Engineer: The target is small ribosomal subunit protein bS20 from unclassified Planctomycetota: MPHTRSAKKRHRQNVRRRARNKPVKTHLKTRVKKFNAAIAAGDAEQAKKQQLLLQKSFDRAVGRRIIHRNQARRKKSAAGLKLNKLLRADAGT

The starting nanobody is: EVQLVESGGGLVQAGGSLRLSCAASGSIIGTDYTRWYRQAPGKQRELVASILSNGFIFYVDSVKGRFTISRDNAENTLYLQMNSLKPEDTAVYYCWDQIGGRTPKVYWGQGTQVTVSS

In silico complex, binder last:
Amino acid sequence: MPHTRSAKKRHRQNVRRRARNKPVKTHLKTRVKKFNAAIAAGDAEQAKKQQLLLQKSFDRAVGRRIIHRNQARRKKSAAGLKLNKLLRADAGT
Amino acid sequence: EVQLVESGGGLVQAGGSLRLSCAASGSIIGTDYTRWYRQAPGKQRELVASILSNGFIFYVDSVKGRFTISRDNAENTLYLQMNSLKPEDTAVYYCWDQIGGRTPKVYWGQGTQVTVSS
């Protein structure tokens, strides 16, 4: 069956949207990885730095409507909890 | 009360392998954040490897590619597989674990001696 004109238009729009969003989503993944690496290394100063960068990147992605606000809130909250646990571990070490 | 017990240390020739184990009594190991440290004679204790509850892993550069940290949830045991051992790896190896929610606590093992002869 041939594709409808509407289906062909939706396909082209989806290709363009994914190409626009993919670099941002990759950047978010990179921020999460850098943060987790700092946490795993026990590097509190780097973890604090990476937490701020992670928050900025997720907030920007929400403002650009690339990710949902609830997803960003969950990721930022999880990072904050991990950082607090690291800081408490360093104080007890 | 949580106690961490390391095992698997010993004397091995350079190039050899050892697998260290760390088991917990009274709690589940690695619920938050767990590490292997080592202390060579006359040196400060250093972080060797760590694993987060989400599975993210860190290795100090001197052991990358040779050591593998892992966790067996069914056995409640943390492992450190040490391959291609060098005399520089000679140290007492310590298990370290952070357990708990809002008020996490840090626990240390007693240590296990690893000696690598040339």

Analyst: All structures and binding outcomes here are computed predictions, not measurements.

Engineer: With each chain numbered sequentially, the first round makes the binder swaps Y33I, S50G, F56A and G100D. Y33 and S50 hydrogen-bond to the target backbone at I39 and A40, respectively. F56 rests on target N36 and A37, and G100 grazes target K85. What happens?

Analyst: The set is predicted to be strongly deleterious, so the starting design remains the baseline. No reliable pose emerges. Removing two rings and both hydrogen-bonding hydroxyls probably weakens the hold on this helix, though no single swap can be blamed.

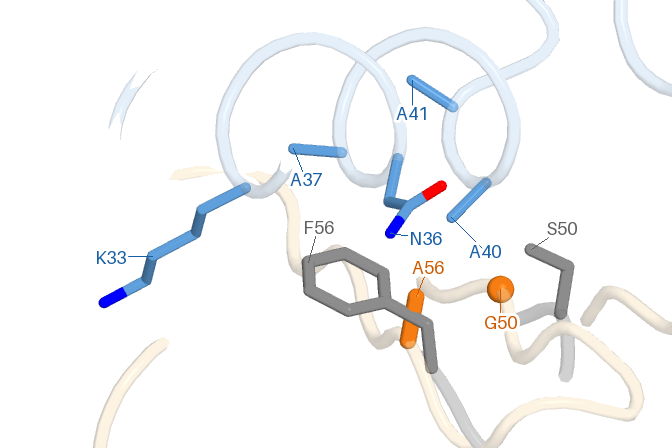
Binder swaps F56A and S50G beside target K33, N36, A37, A40 and A41, with old side chains gray, new ones orange and target residues blue. These views use one predicted model apiece and draw its polar contacts as dashes; only those that persist from model to model count as bonds in the text.

Engineer: What about T103G alone? That CDR3 threonine only brushes target R88.

Analyst: It is predicted to be deleterious and is dropped. The binder's placement becomes uncertain, which so faint a contact does not explain.

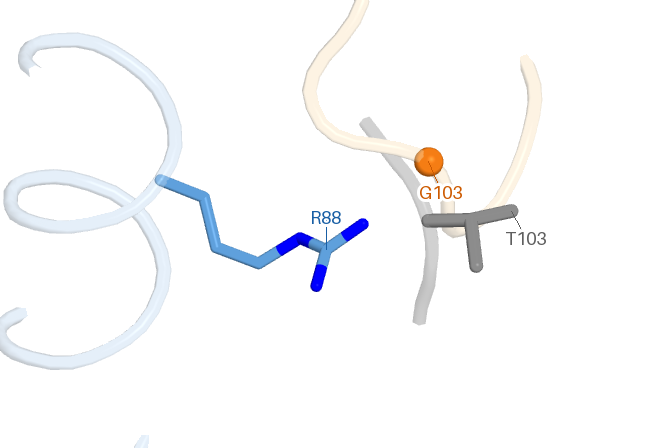
T103G near target R88, with the variant laid onto the baseline pose.

Engineer: In CDR2, F58 lies against target A40 and A41. How does F58Y fare?

Analyst: This swap is predicted to be beneficial and enters the baseline. Tyrosine covers the same alanines, whose small side chains leave room for a flat ring. The contacts do not reveal why the added hydroxyl helps.

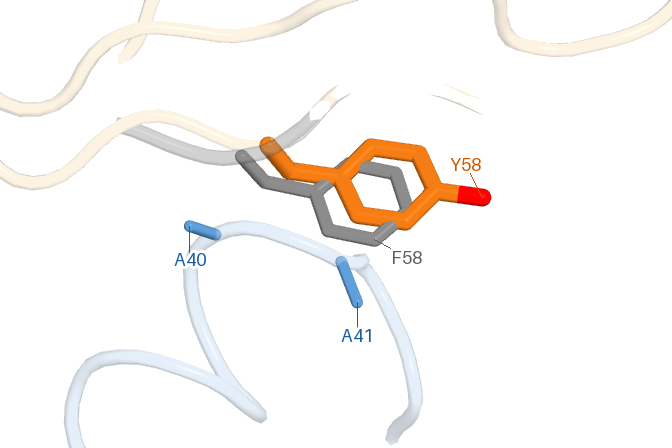
F58Y beside target A40 and A41.

Engineer: Next come D32E, S50Q, T103S and P104I. D32 forms a salt bridge with target K85, S50 bonds to the target's A40 backbone, and P104 leans on target R88, which T103 skims.

Analyst: Together they are predicted to be strongly deleterious, and the baseline stands. The complex has no dependable arrangement. Glutamine may be too long to replace serine's short link to the backbone, but the other swaps could also matter.

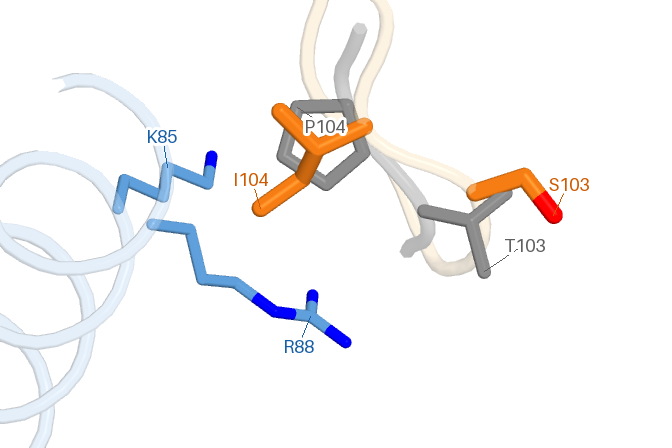
P104I and T103S near target K85 and R88.

Engineer: And I29S, Y33W, S53D and Q98L? In this baseline, CDR1's Y33 bonds to the target backbone at I39 and G42 and touches A40 and L86. Q98 lies along target K85 and bonds to its backbone. S53 grazes target K82, and I29 has no steady partner.

Analyst: The combination is predicted to be beneficial, and all four carry forward. W33 spans target I39, K82, K85 and L86, while L98 stays against K85. Binder F56 gains contact with target A37 and A40; D53 still only grazes K82, and S29 stays free. The broad indole may cover the hydrophobic side chains and lysine stems well enough to outweigh the lost hydrogen bonds, though its share is not isolated.

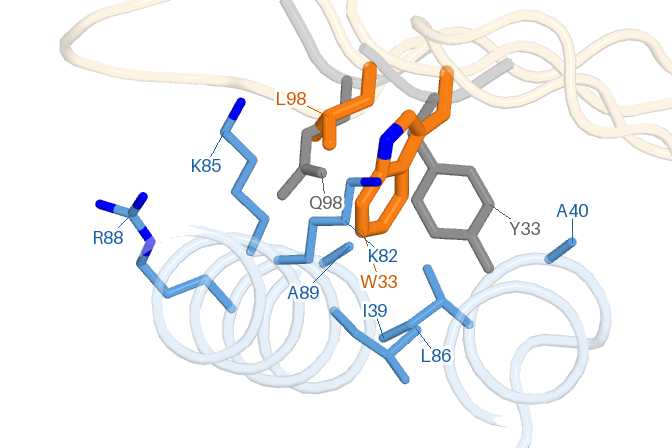
Y33W and Q98L among target I39, A40, K82, K85, L86, R88 and A89.

Engineer: Y58G removes the ring that sits over target A40 and A41. What follows?

Analyst: A deleterious effect is predicted, so tyrosine stays. G58 has no lasting contact, and binder W96 leaves target A89. Binder R35 gains bonds to the target backbone at I39 and A40, and S50 settles against A40, but these apparently cannot replace the ring.

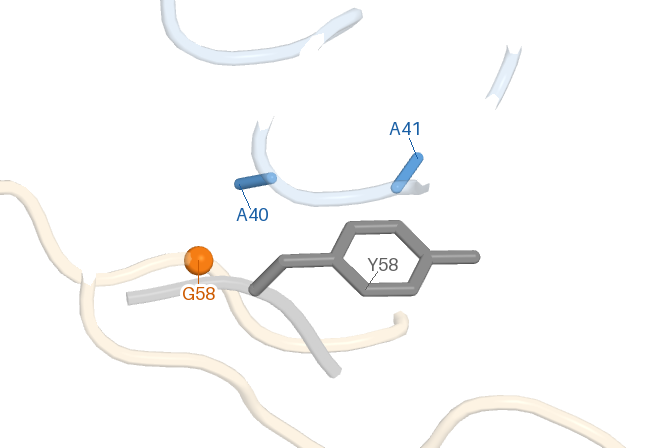
Y58G beside target A40 and A41.

Engineer: Take W33R, D53E, Y58H and R102S. W33 covers target I39, K82, K85 and L86, and Y58 covers target A40 and A41. D53 and R102 lightly touch target K82 and R88, respectively.

Analyst: This round is predicted to be deleterious and is set aside. Salt bridges appear from binder R33 and R35 to target D90, and from E53 to target K82. H58 keeps the alanines, but the tryptophan's packing is gone, and binder W96 and V106 lose target A89. Exposed charge pairs may be poor compensation for nonpolar contact.

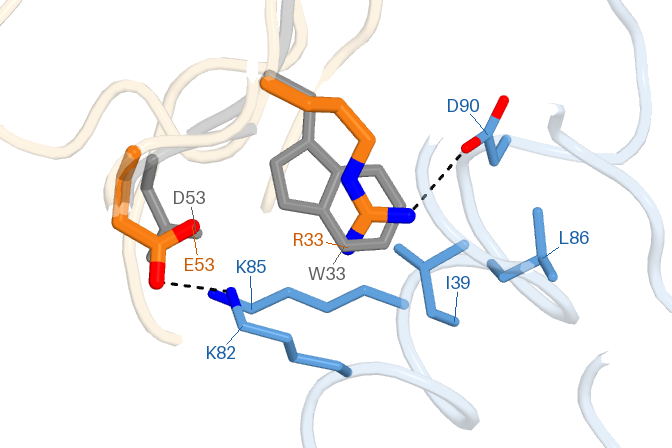
W33R and D53E with target I39, K82, K85, L86 and D90.

Engineer: How about D32N, F56W, W96F and L98F? D32 and L98 both engage target K85, F56 lies over target N36, A37 and A40, and W96 meets target A89.

Analyst: They are predicted to be strongly deleterious, and none is kept. N32 loses the salt bridge, W56 loses A40, and F96 merely skims target T93. F98 reaches target K85, R88 and A89, and binder T31 gains a hydrogen bond to K85. The resized rings may seat the binder less well despite those additions.

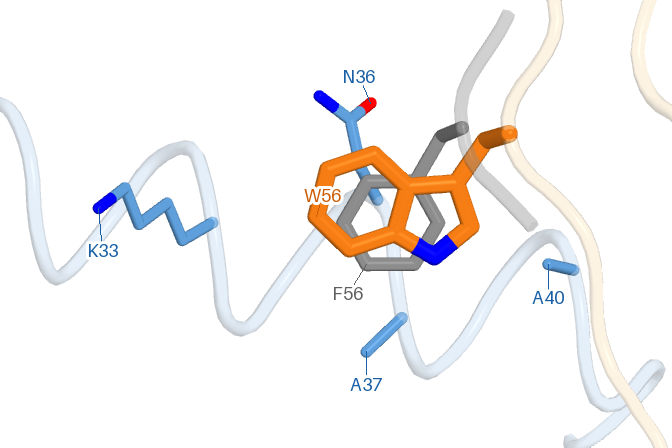
F56W beside target K33, N36, A37 and A40.

Engineer: T103G comes up again, now on a baseline where T103 has no steady target contact. What is the result?

Analyst: Here it is predicted to be neutral, and the baseline keeps threonine. Glycine finds no partner either. The contrast with the earlier round suggests that a swap's effect depends on the surrounding design.

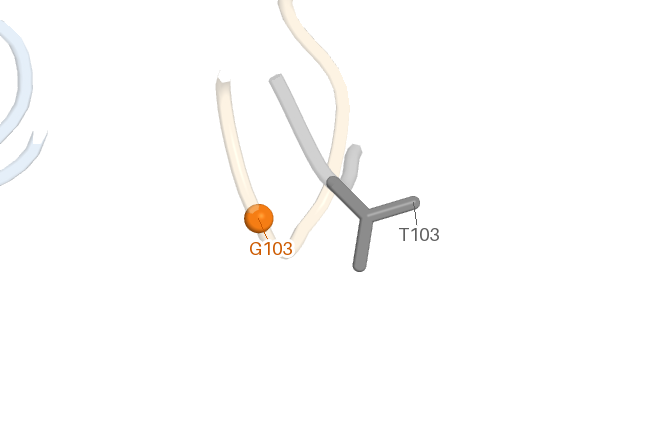
T103G, with no target residue close enough to draw.

Engineer: G30 in CDR1 also lacks a regular target partner. What does G30S do?

Analyst: The prediction is neutral, leaving the baseline as it is. Serine stays off the target, which probably explains the tolerance. Binder V106 loses target T93 at no evident cost.

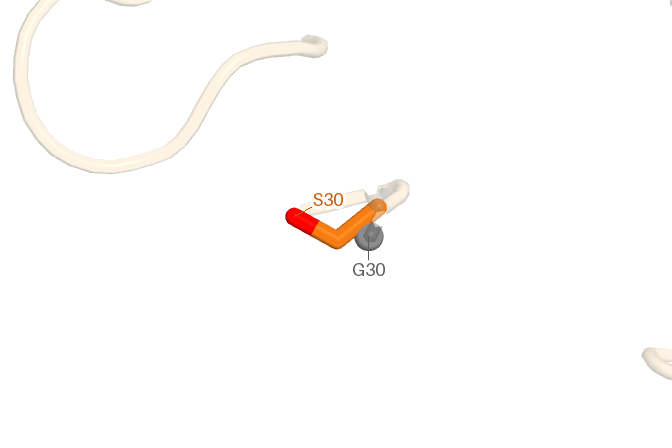
G30S, with no target residue near enough to show.

Engineer: Now W33Y, N54H, L98V and R102Y. W33 spans target I39, K82, K85 and L86, and L98 rests on K85. N54 brushes target N36 and K82, and R102 brushes target R88.

Analyst: These are predicted to be strongly deleterious and are discarded. Y33 bonds to the I39 backbone and keeps most of the packing but loses K82. H54 loses steady contact, V98 retains K85, and binder D53 gains a salt bridge to K82. Smaller side chains at 33 and 98 may fill the interface less fully, although the cause is not separable.

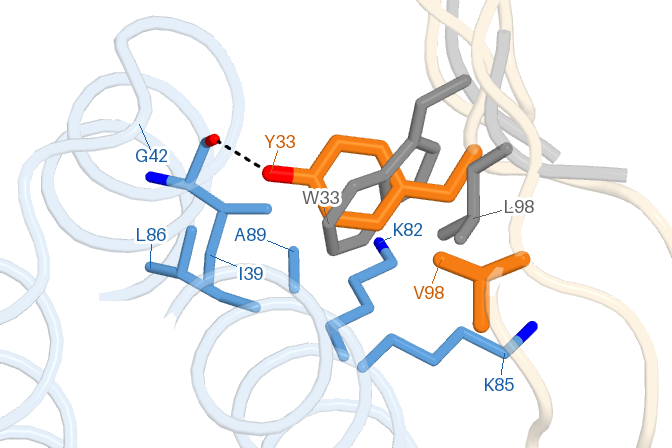
W33Y and L98V among target I39, G42, K82, K85, L86 and A89.

Engineer: What of L52R, N54G, Y58I and R102L? L52 nestles against target N36, I39 and A40, and Y58 against A40 and A41. N54 and R102 make only glancing contacts.

Analyst: The predicted effect is strongly deleterious, so the baseline holds. There is no trustworthy pose to inspect. Plausibly, a long, charged arginine suits leucine's largely nonpolar site poorly, and isoleucine cannot reproduce the flat ring at 58.

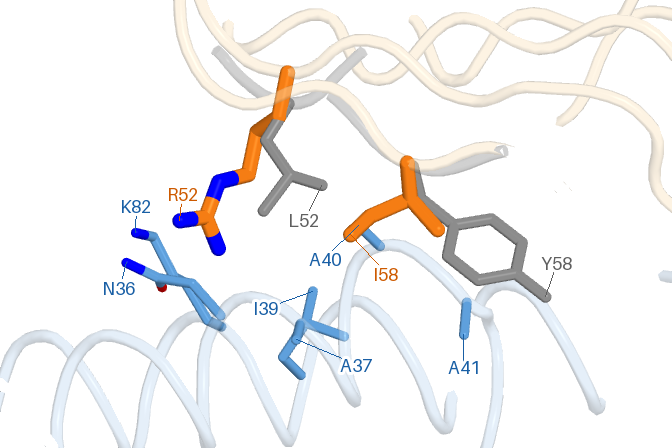
L52R and Y58I laid onto the baseline pose near target N36, A37, I39, A40, A41 and K82.

Engineer: Another round combines W33Q, L52F, Y58I and V106L. W33 and L52 share target I39, L52 and Y58 share target A40, and V106 touches target A89 and T93.

Analyst: That set is predicted to be strongly deleterious and goes no further. The binder cannot be placed with confidence. Glutamine gives up the indole's broad surface while the other swaps reshape the packing, which may disrupt the fit on both helices.

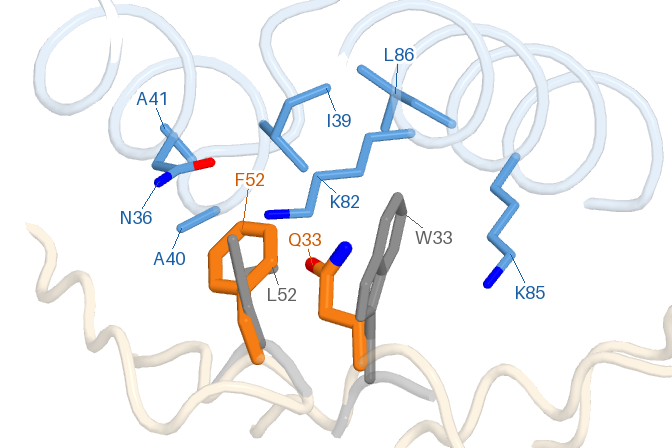
L52F and W33Q laid onto the baseline pose near target N36, I39, A40, A41, K82, K85 and L86.

Engineer: How do N54D, G100A, P104I and K105T fare? N54 skims target N36 and K82, and P104 rests on target R88. Binder G100 and K105 have no steady contacts.

Analyst: They are predicted to be beneficial and join the baseline. D54 forms a salt bridge with target K82, and I104 covers both R88 and A89. A100 and T105 graze target K85 and T93, respectively, while binder W96 loses A89 and V106 loses T93. The charge pair and wider nonpolar contact are plausible contributors. P104I also belongs to an earlier deleterious set, so it guarantees nothing alone.

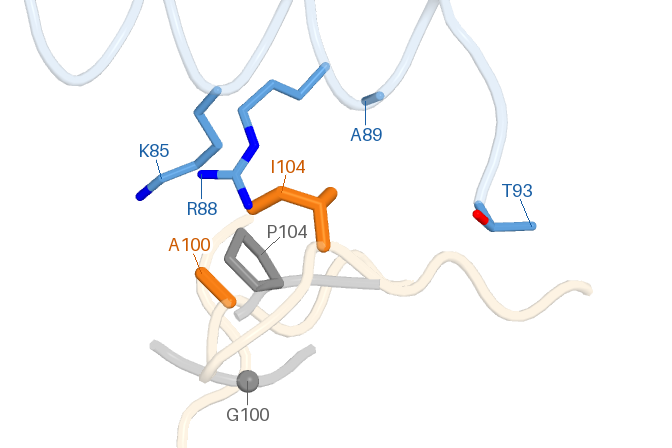
P104I and G100A near target K85, R88, A89 and T93.

Engineer: Consider D53N, Y58F, L98F and A100P. Y58 now lies over target A37, A40 and A41. L98 presses on target K85, A100 brushes it, and D53 brushes both K82 and K85.

Analyst: A strongly deleterious result is predicted, and the baseline is unchanged. F58 loses A37, P100 has no steady contact, and F98 gains target A89 as binder I104 loses it. Removing the hydroxyl reverses an earlier gain, and the ring at 98 may crowd I104, but neither effect is isolated here.

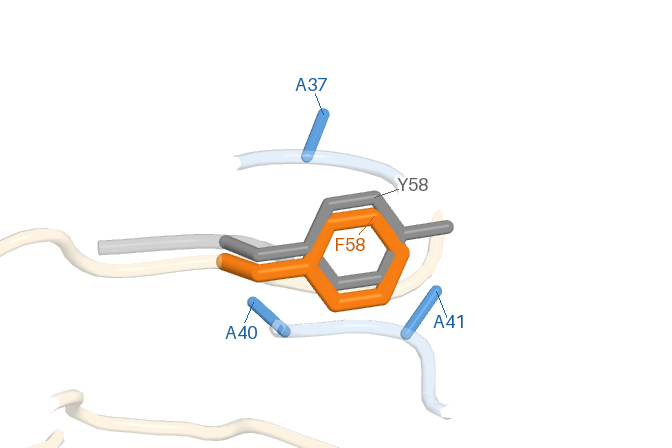
Y58F beside target A37, A40 and A41.

Engineer: D32 lies against target K85 and forms a salt bridge with it. What happens with D32G?

Analyst: It is predicted to be neutral, and aspartate stays. G32 loses the contact, but binder D53 takes up a salt bridge with K85, which may compensate.

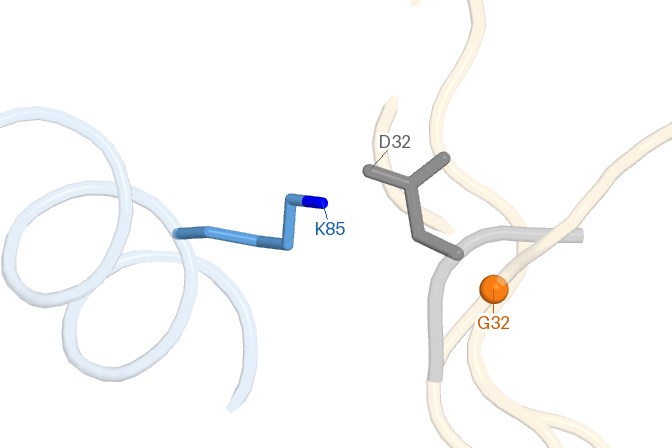
D32G beside target K85.

Engineer: Which design is best overall?

Analyst: It carries I29S, Y33W, S53D, N54D, F58Y, Q98L, G100A, P104I and K105T. It is predicted to be far better than the start, with moderate confidence in its interface.

Its sequence is: EVQLVESGGGLVQAGGSLRLSCAASGSISGTDWTRWYRQAPGKQRELVASILDDGFIYYVDSVKGRFTISRDNAENTLYLQMNSLKPEDTAVYYCWDLIAGRTITVYWGQGTQVTVSS

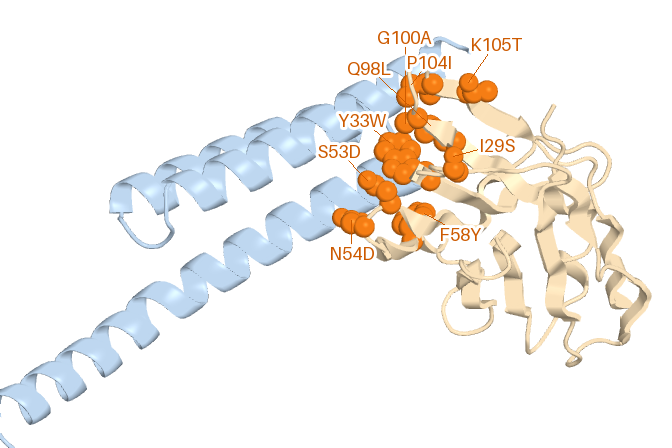
The whole final complex, with the target pale blue, the binder pale orange and side chains that differ from the start as orange spheres.

Engineer: So what does this target want from a binder?

Analyst: The predictions favor close nonpolar packing across two helical stretches. On the first, binder L52, F56 and Y58 cover the surface around target N36, A37, I39, A40 and A41, with framework L47 against A41 and the small S50 bonding to the A40 backbone. Tyrosine at 58 has the clearest support, outdoing both phenylalanine and glycine in single swaps.

A broad aromatic, W33, links target I39 to K82, K85 and L86 on the second stretch, where the binder's aliphatic L98, I104 and V106 cover K85, R88 and A89. Acidic side chains complement the target's lysines: D54 pairs with K82 and D32 with K85, where D53 appears able to substitute. Most of these preferences rest on grouped swaps and are less certain.

The predictions disfavor removing the ring at 58, along with combinations that replace W33, resize S50, L52 or F56, or put phenylalanine at 98. Extra salt bridges and hydrogen bonds do not appear to rescue a design that gives up the central packing.